# Designing a nanobody against a Zetaproteobacteria cytochrome c domain-containing protein

Target sequence: MKKMMQLGLVISTVLMGATVTYANDAAEGIDAAKLFKKKCAMCHAIDKNKTGPAVKGMNSDSEALRSAITNGQNRMPKFGEKFSAEEIDALVLYIQAQK

Starting nanobody, numbered sequentially along its chain: QVQLVESGGGLVQAGGSLRLSCAASGFTFGLGLMRWYRQAPGKEREWVAAIELLGSETYYADSVKGRFTISRDNAKNTVYLQMNSLKPEDTAVYYCNVLLLQGGGTALNYWGQGTQVTVSA

Computed backbone of the complex, before any changes:
Amino acid sequence: MKKMMQLGLVISTVLMGATVTYANDAAEGIDAAKLFKKKCAMCHAIDKNKTGPAVKGMNSDSEALRSAITNGQNRMPKFGEKFSAEEIDALVLYIQAQK
Amino acid sequence: QVQLVESGGGLVQAGGSLRLSCAASGFTFGLGLMRWYRQAPGKEREWVAAIELLGSETYYADSVKGRFTISRDNAKNTVYLQMNSLKPEDTAVYYCNVLLLQGGGTALNYWGQGTQVTVSA
Repeated sequence: MKKMMQLGLVISTVLMGATVTYANDAAEGIDAAKLFKKKCAMCHAIDKNKTGPAVKGMNSDSEALRSAITNGQNRMPKFGEKFSAEEIDALVLYIQAQK
Repeated sequence: QVQLVESGGGLVQAGGSLRLSCAASGFTFGLGLMRWYRQAPGKEREWVAAIELLGSETYYADSVKGRFTISRDNAKNTVYLQMNSLKPEDTAVYYCNVLLLQGGGTALNYWGQGTQVTVSA
């Protein structure tokens, strides 16, 4: 999907504030658990605090999670330029499902 | 198992309104993100709007803000797209989509078959 909000086949998409393109492969899945393990689990565990708070203790509000992942928060770095909008949406769902 | 069925498309004059429906089955509204996309002939499919299936947050592409409203009716397992002030450039096949988290942590997209919207000058 070429980094635009794609969530869709052959689609240009824009998510909140950033230019995002959804490409022709919006039907594919995103392994959010693997993405979390590779990029987030260094600081976040599901059930216990580490460098960052446990997932089960996080604010589960979608806008708060999306903003924290996109823009960073406190000691957490921003991921808005590193993750696609689809990947961020998948991570938000994954975090919410752990609660 | 998951099925999405769009309806409500048709021919309308510029300035007019349509309401699209996406009836969902095969899952319970809970955690998920339902979205509308559209694809005009010869163009890439583009995202239009999204609604979270838990909570009330909605999101819109800049090209439709202020004209389109996404909403849901949980009792009917249905998401709607109210399209007002339609323009010829809104002519497209409109697709419903849902992003759901599966067991094992994979988020999957599911798509409907689409409904045609044609806006005449």

All structures and binding changes described here were computed, not measured.

## Trial 1: R35V, L101I, A107Y, L108V

The predicted effect of these changes on binding was strongly unfavorable. In the starting binder, Arg35 in CDR1 formed a salt bridge with target Glu86. In CDR3, Leu101 lay against target Leu93 and Tyr94, and Ala107 against target Ala90. The variant could not be placed reliably, so the lost charge and the bulky tyrosine were only suspects.

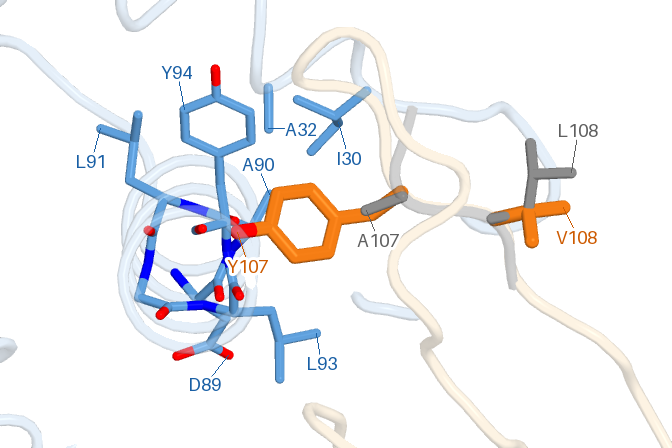
A107Y and L108V near target Ile30, Ala90 and Leu93, with old side chains gray, new ones orange and target residues blue. The close-ups each come from a single predicted structure, whose polar contacts are dashed; the text follows the consensus of the predictions, so the two can differ.

## Trial 2: E57Y, L101A, G104L, T106M

This variant was predicted to bind about as well as the parent sequence. In CDR2, Tyr57 replaced a like-charge pairing with a hydrogen bond to target Asp61, and in CDR3, Met106 added contact with target Ile30. However, Ala101 only grazed target Leu93, and binder Glu52 lost its salt bridge to target Arg66. Gains and losses may have canceled.

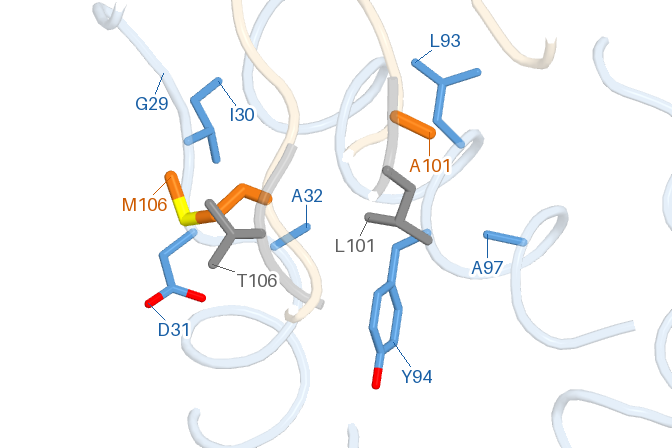
T106M and L101A with target Ile30, Asp31, Leu93 and Tyr94.

## Trial 3: L99F

The L99F variant was a better predicted binder than the parent sequence. Leu99 in CDR3 had rested on target Glu86, Asp89 and Leu93, along one helix. As the binder shifted, Phe99 kept those contacts and added target Ile30 and Ala90. The larger ring probably covered this partly hydrophobic patch more fully. The variant became the parent sequence.

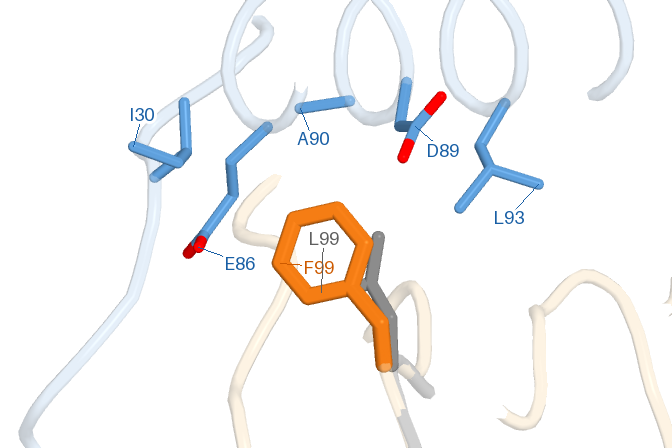
L99F with target Ile30, Glu86, Asp89, Ala90 and Leu93.

## Trial 4: S56T, A107V, L108R

With these changes, modelled binding strengthened. Binder Val107 kept the backbone hydrogen bond to target Ile30 and extended its packing from target Ala90 to Leu93, plausibly a snugger hydrophobic fit. Binder Arg108 hydrogen-bonded to the backbone of target Ala27, while Thr56 in CDR2 made no lasting contact. No change was isolated, and all three were carried forward.

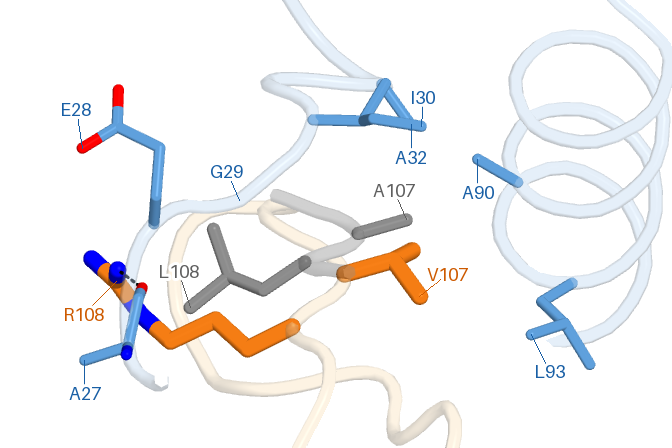
A107V and L108R with target Ala27, Ile30, Ala90 and Leu93.

## Trial 5: G32P, Y59M, L101D

These changes sharply decreased predicted affinity, and no dependable complex emerged. Binder Tyr59 had lain against target Glu63, and binder Leu101 against target Leu93. A charge beside that leucine could have been costly, as could a rigid proline replacing Gly32 in CDR1.

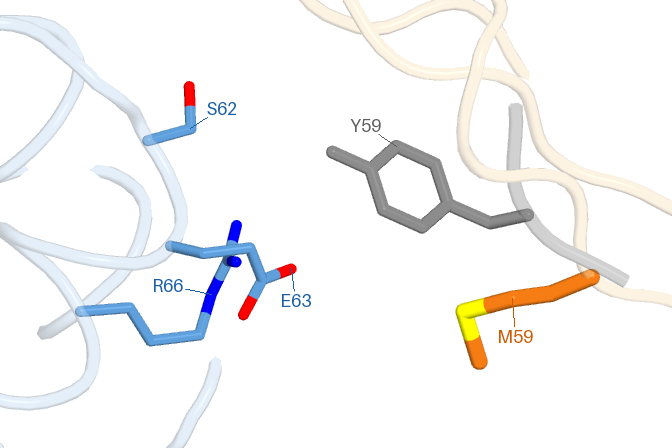
Y59M with target Ser62, Glu63 and Arg66.

## Trial 6: G32M, Y59K, N109M

The computed effect on binding was unfavorable. In CDR3, Met109 gave up the asparagine's hydrogen bond to target Glu86, although it gained a backbone bond to target Ala27. Binder Arg35 switched its salt bridge from target Glu86 to Asp89, and binder Phe99 lost target Ile30. This rearrangement may have mattered most, since binder positions 32 and 59 kept their contacts.

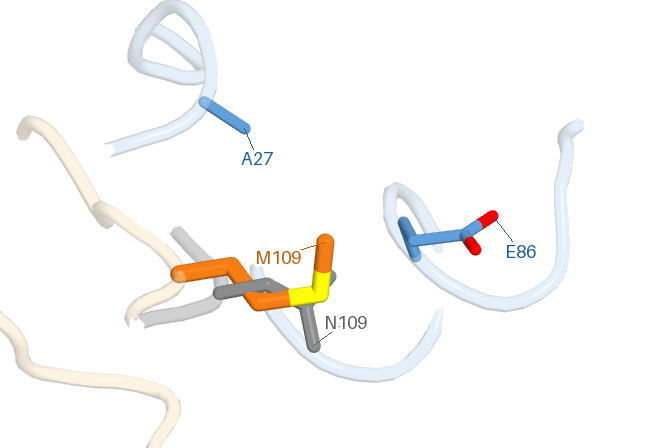
N109M with target Ala27 and Glu86.

## Trial 7: Y59R, G104W, G105V, Y110E

This variant was predicted to bind far more loosely than the parent sequence. Binder Gly105 had made backbone hydrogen bonds with target Ala32 and Ala33, but Val105 kept only the first, perhaps because a branched side chain distorted the loop. Binder Asn109 also lost target Glu86. Binder Trp104 reached target Ala97, and binder Arg59 paired with target Asp89 but sat near the like-charged Arg66.

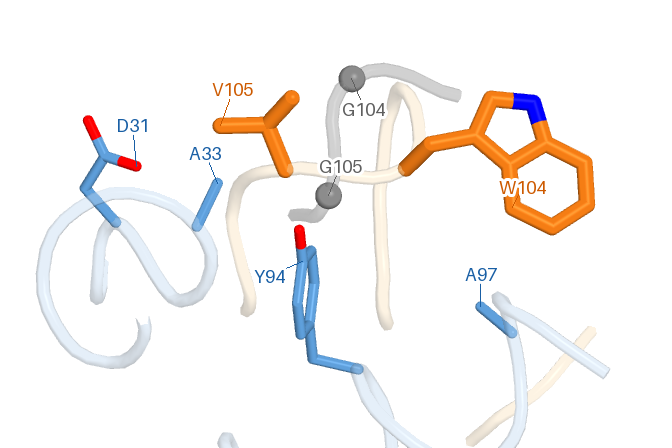
G105V and G104W with target Asp31, Ala33, Tyr94 and Ala97.

## Trial 8: F29P, E57N, Y59K, G103P

In the model, this variant was a better binder than the parent sequence. Binder Asn57 hydrogen-bonded to target Ser62, and binder Asn109 gained a backbone bond to target Glu28. Binder Lys59 left target Glu63 and approached Arg66, an unpromising pairing of positive charges. Neither proline touched the target steadily, though they may have stiffened CDR1 and CDR3. All four changes entered the parent sequence, their separate contributions unknown.

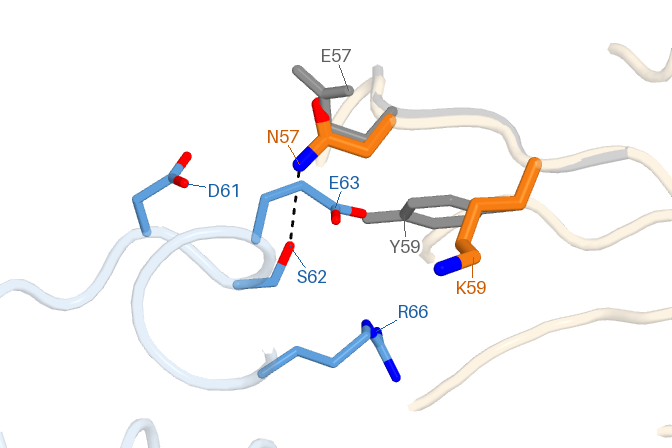
Y59K and E57N with target Asp61, Ser62, Glu63 and Arg66.

## Trial 9: M34R, K59Y, F99R, V107A

With these changes, predicted binding weakened greatly, and the binder found no convincing placement. Its Phe99 and Val107 had both covered target Ala90 and Leu93. Charging one and shrinking the other probably undermined that patch, although Arg34 might also have disturbed the nanobody's own core.

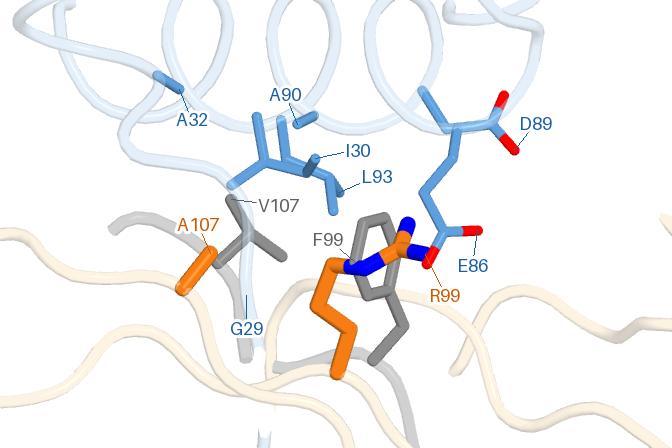
F99R and V107A with target Ile30, Ala90 and Leu93.

## Trial 10: K59Y, L101I, G105S, V107G

These changes greatly reduced expected affinity. Binder Gly105 and Val107 had paired their backbones with the target strand at Ile30 to Ala33. Glycine at 107 removed a packing side chain and added flexibility, which could have loosened this pairing. Without a trustworthy structure, the cause remained open.

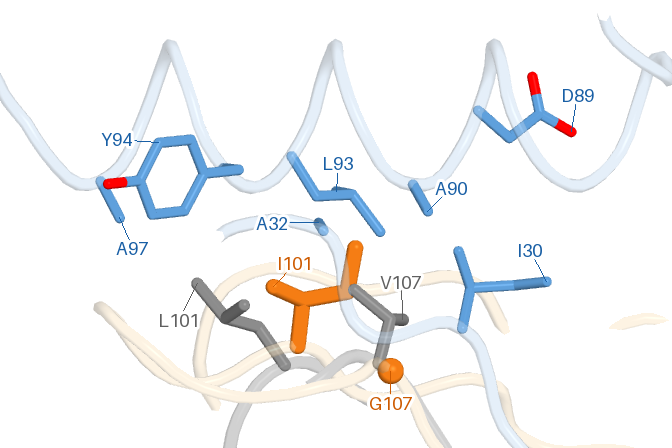
V107G and L101I with target Ile30, Ala90, Leu93 and Ala97.

## Trial 11: N57F, V107L, N109Y

The predicted effect on binding was unfavorable. Binder Phe57 traded its hydrogen bond to target Ser62 for packing against Ser62, Glu63 and Arg66. Binder Leu107 kept valine's contacts, and binder Tyr109 retained its hydrogen bonds to target Glu28 and Glu86 while touching more surface. The contacts did not readily explain the decline.

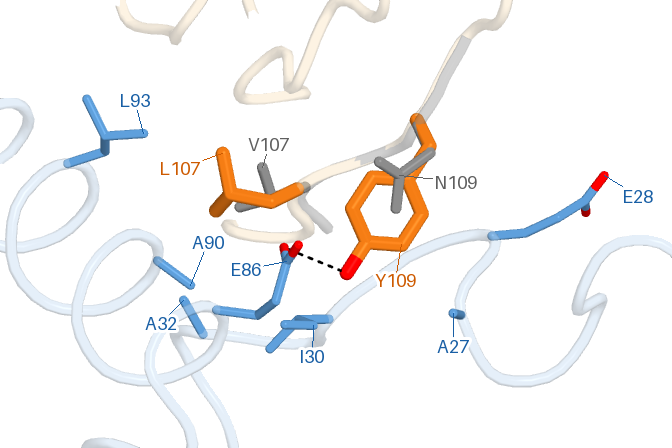
V107L and N109Y with target Glu28, Ile30, Glu86 and Leu93.

## Trial 12: F99L

The F99L variant was predicted to bind much more loosely than the parent sequence. Binder Leu99 held target Glu86 and Leu93 but lost Ile30, Asp89 and Ala90, and binder Asn109 lost its backbone bond to target Glu28. This single reversal supported the inference that the ring's broad coverage mattered.

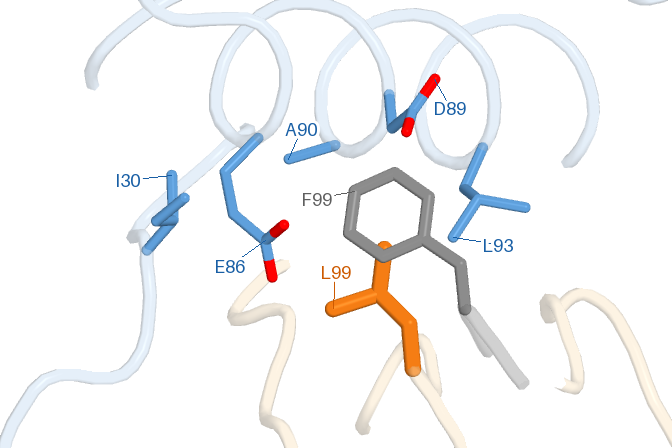
F99L with target Ile30, Glu86, Asp89, Ala90 and Leu93.

## Trial 13: N57D

The N57D variant was about as good a predicted binder as the parent sequence. Binder Asp57 lost the hydrogen bond to target Ser62 and sat near the like-charged Asp61. Apparently neither mattered much, so that bond was an unlikely sole explanation for trials 8 and 11.

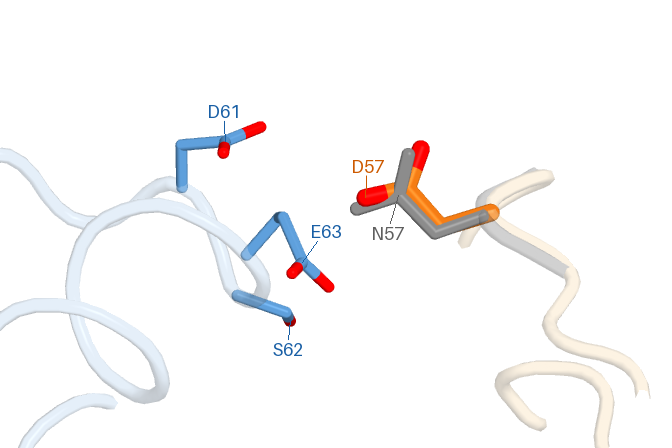
N57D with target Asp61, Ser62 and Glu63.

## Trial 14: L31V, F99Y, Y110I

With these changes, computed binding weakened. In CDR1, Val31 touched target Leu93 and Ala97, where leucine had touched Gln96 and Ala97. Binder Tyr99 hydrogen-bonded to target Glu86 but lost Ile30 and Ala90, while binder Ile110 made no lasting contact. The binder shifted, and its Asn109 lost both hydrogen bonds, a possible source of the decline.

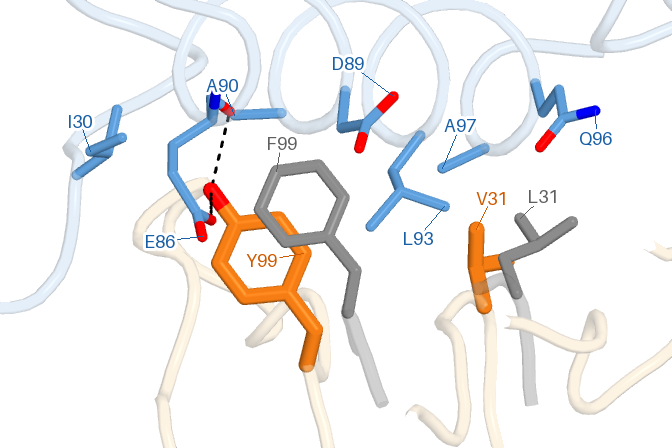
F99Y and L31V with target Ile30, Glu86, Leu93, Gln96 and Ala97.

## Trial 15: L31D, G32D, T106I, V107D

These changes caused a large drop in predicted affinity and left no credible binding position. Binder Leu31 had rested on target Gln96 and Ala97, and binder Val107 on target Ala90 and Leu93. Three new aspartates probably suited neither these uncharged contacts nor the acidic surface nearby.

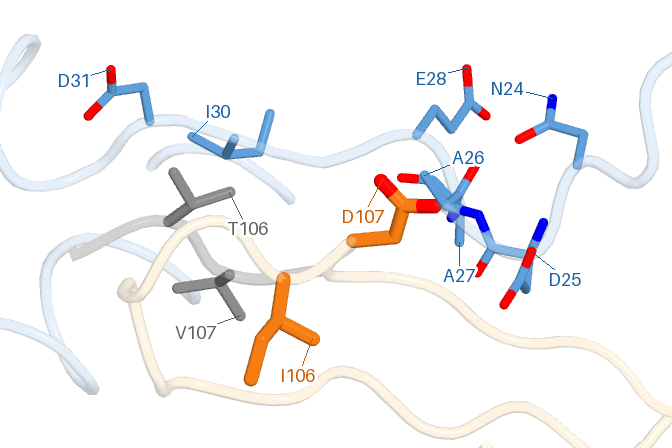
V107D and T106I with target Ala27, Glu28, Ile30 and Asp31.

## Trial 16: T106N, V107T, N109Q, Y110L

The modelled effect on binding was strongly unfavorable. Binder Asn106 and Thr107 added hydrogen bonds to the target backbone at Asp31 and Ile30, respectively. However, Thr107 lost target Leu93, binder Phe99 lost target Ile30, and binder Gln109 kept target Glu86 but lost Glu28. Threonine resembles valine in shape, so its polarity may have contributed.

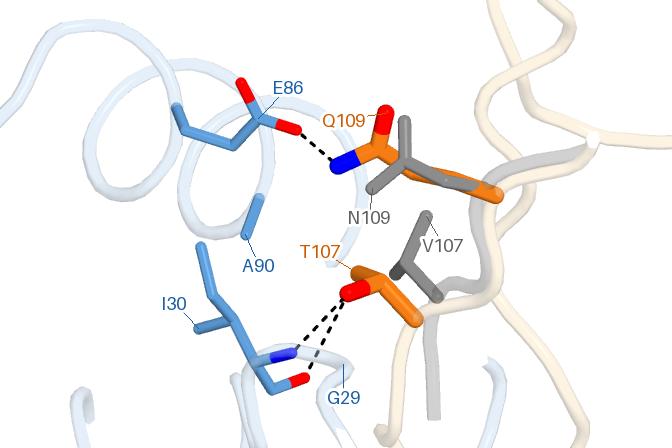
V107T and N109Q with target Gly29, Ile30, Glu86 and Ala90.

## Trial 17: N109V

The N109V variant was predicted to bind more loosely than the parent sequence. Binder Val109 kept the backbone bond to target Glu28, but its nonpolar side chain could not hydrogen-bond to target Glu86. That bond therefore seemed useful, although variants that kept it through tyrosine or glutamine had also declined, amid other changes.

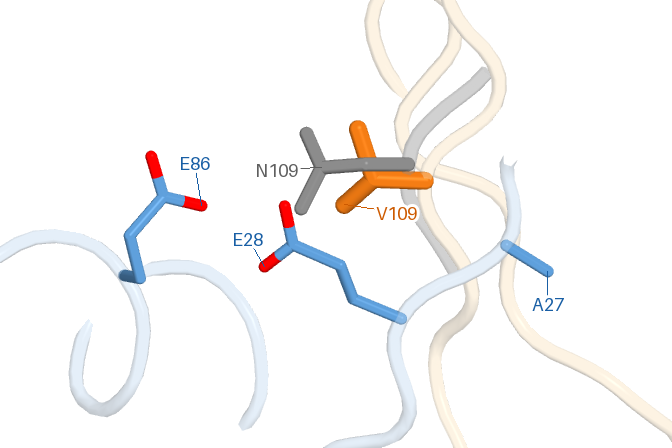
N109V with target Ala27, Glu28 and Glu86.

## Trial 18: F99Y

The F99Y variant roughly matched the parent sequence in predicted binding. Binder Tyr99 lost target Ile30 and Leu93 but still covered Glu86, Asp89 and Ala90, and it hydrogen-bonded to the Glu86 backbone. The new bond may have offset the lost packing. This suggested that F99Y alone had not caused the decline in trial 14.

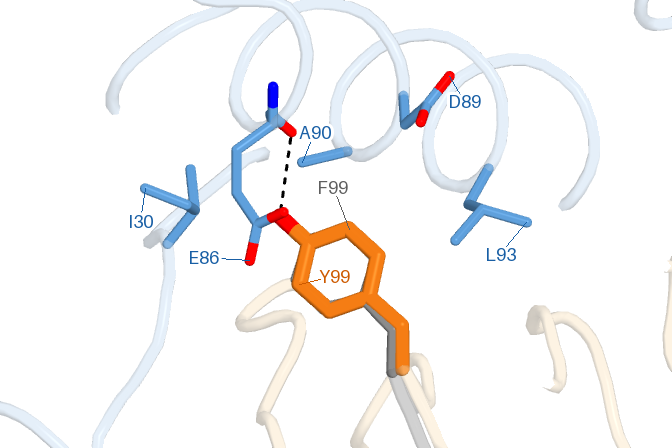
F99Y with target Ile30, Glu86, Asp89, Ala90 and Leu93.

## Trial 19: F99H

The F99H change greatly decreased predicted affinity. Binder His99 touched only target Glu86 and Asp89, losing Ile30, Ala90 and Leu93. The binder shifted, and its Arg35 moved from target Glu86 to Asp89. Histidine's ring was probably too small and polar to replace phenylalanine's.

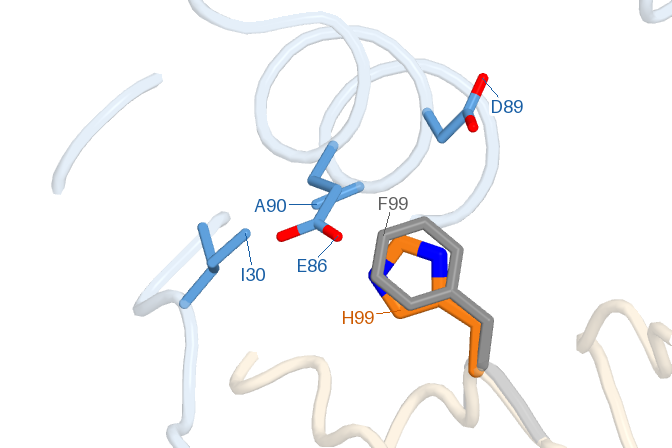
F99H with target Ile30, Glu86, Asp89 and Ala90.

## What the predictions favored

The best design came from trial 8 and carried F29P, S56T, E57N, Y59K, L99F, G103P, A107V and L108R. It had a confidently modelled interface and was predicted to bind far better than the starting nanobody.

Final sequence: QVQLVESGGGLVQAGGSLRLSCAASGFTPGLGLMRWYRQAPGKEREWVAAIELLGTNTKYADSVKGRFTISRDNAKNTVYLQMNSLKPEDTAVYYCNVFLLQPGGTVRNYWGQGTQVTVSA

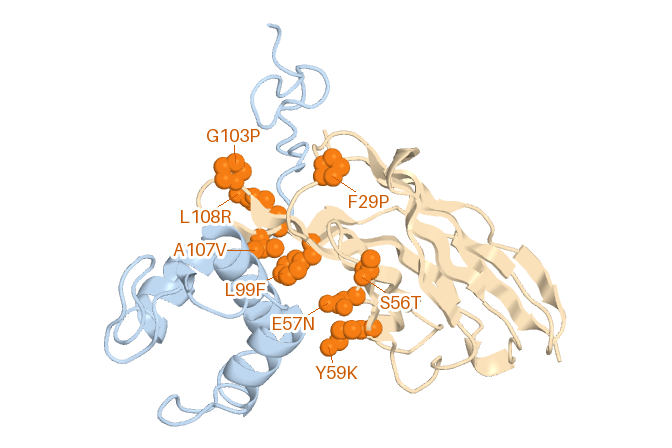
The final complex, with the target pale blue, the binder pale orange and the changed side chains as orange spheres.

The predictions favored a CDR3 that covered target Ile30, Ala90 and Leu93 while pairing its backbone with the target strand. The clearest preference was for a large aromatic side chain at binder position 99, either phenylalanine or tyrosine. Evidence from combined changes also supported a compact hydrophobic residue such as valine at binder position 107 and glycine at 105.

Around this center, the favored binder held target Glu86 through Arg35 and Asn109, with asparagine preferred to valine at 109. Its Leu31 covered target Gln96 and Ala97, while position 57 accepted asparagine or aspartate.

The predictions argued against leucine or histidine at binder position 99 and, less directly, against polar or charged residues at 107 and aspartates in CDR1. Extra hydrogen bonds generally did not rescue designs that gave up hydrophobic packing or their hold on target Glu86.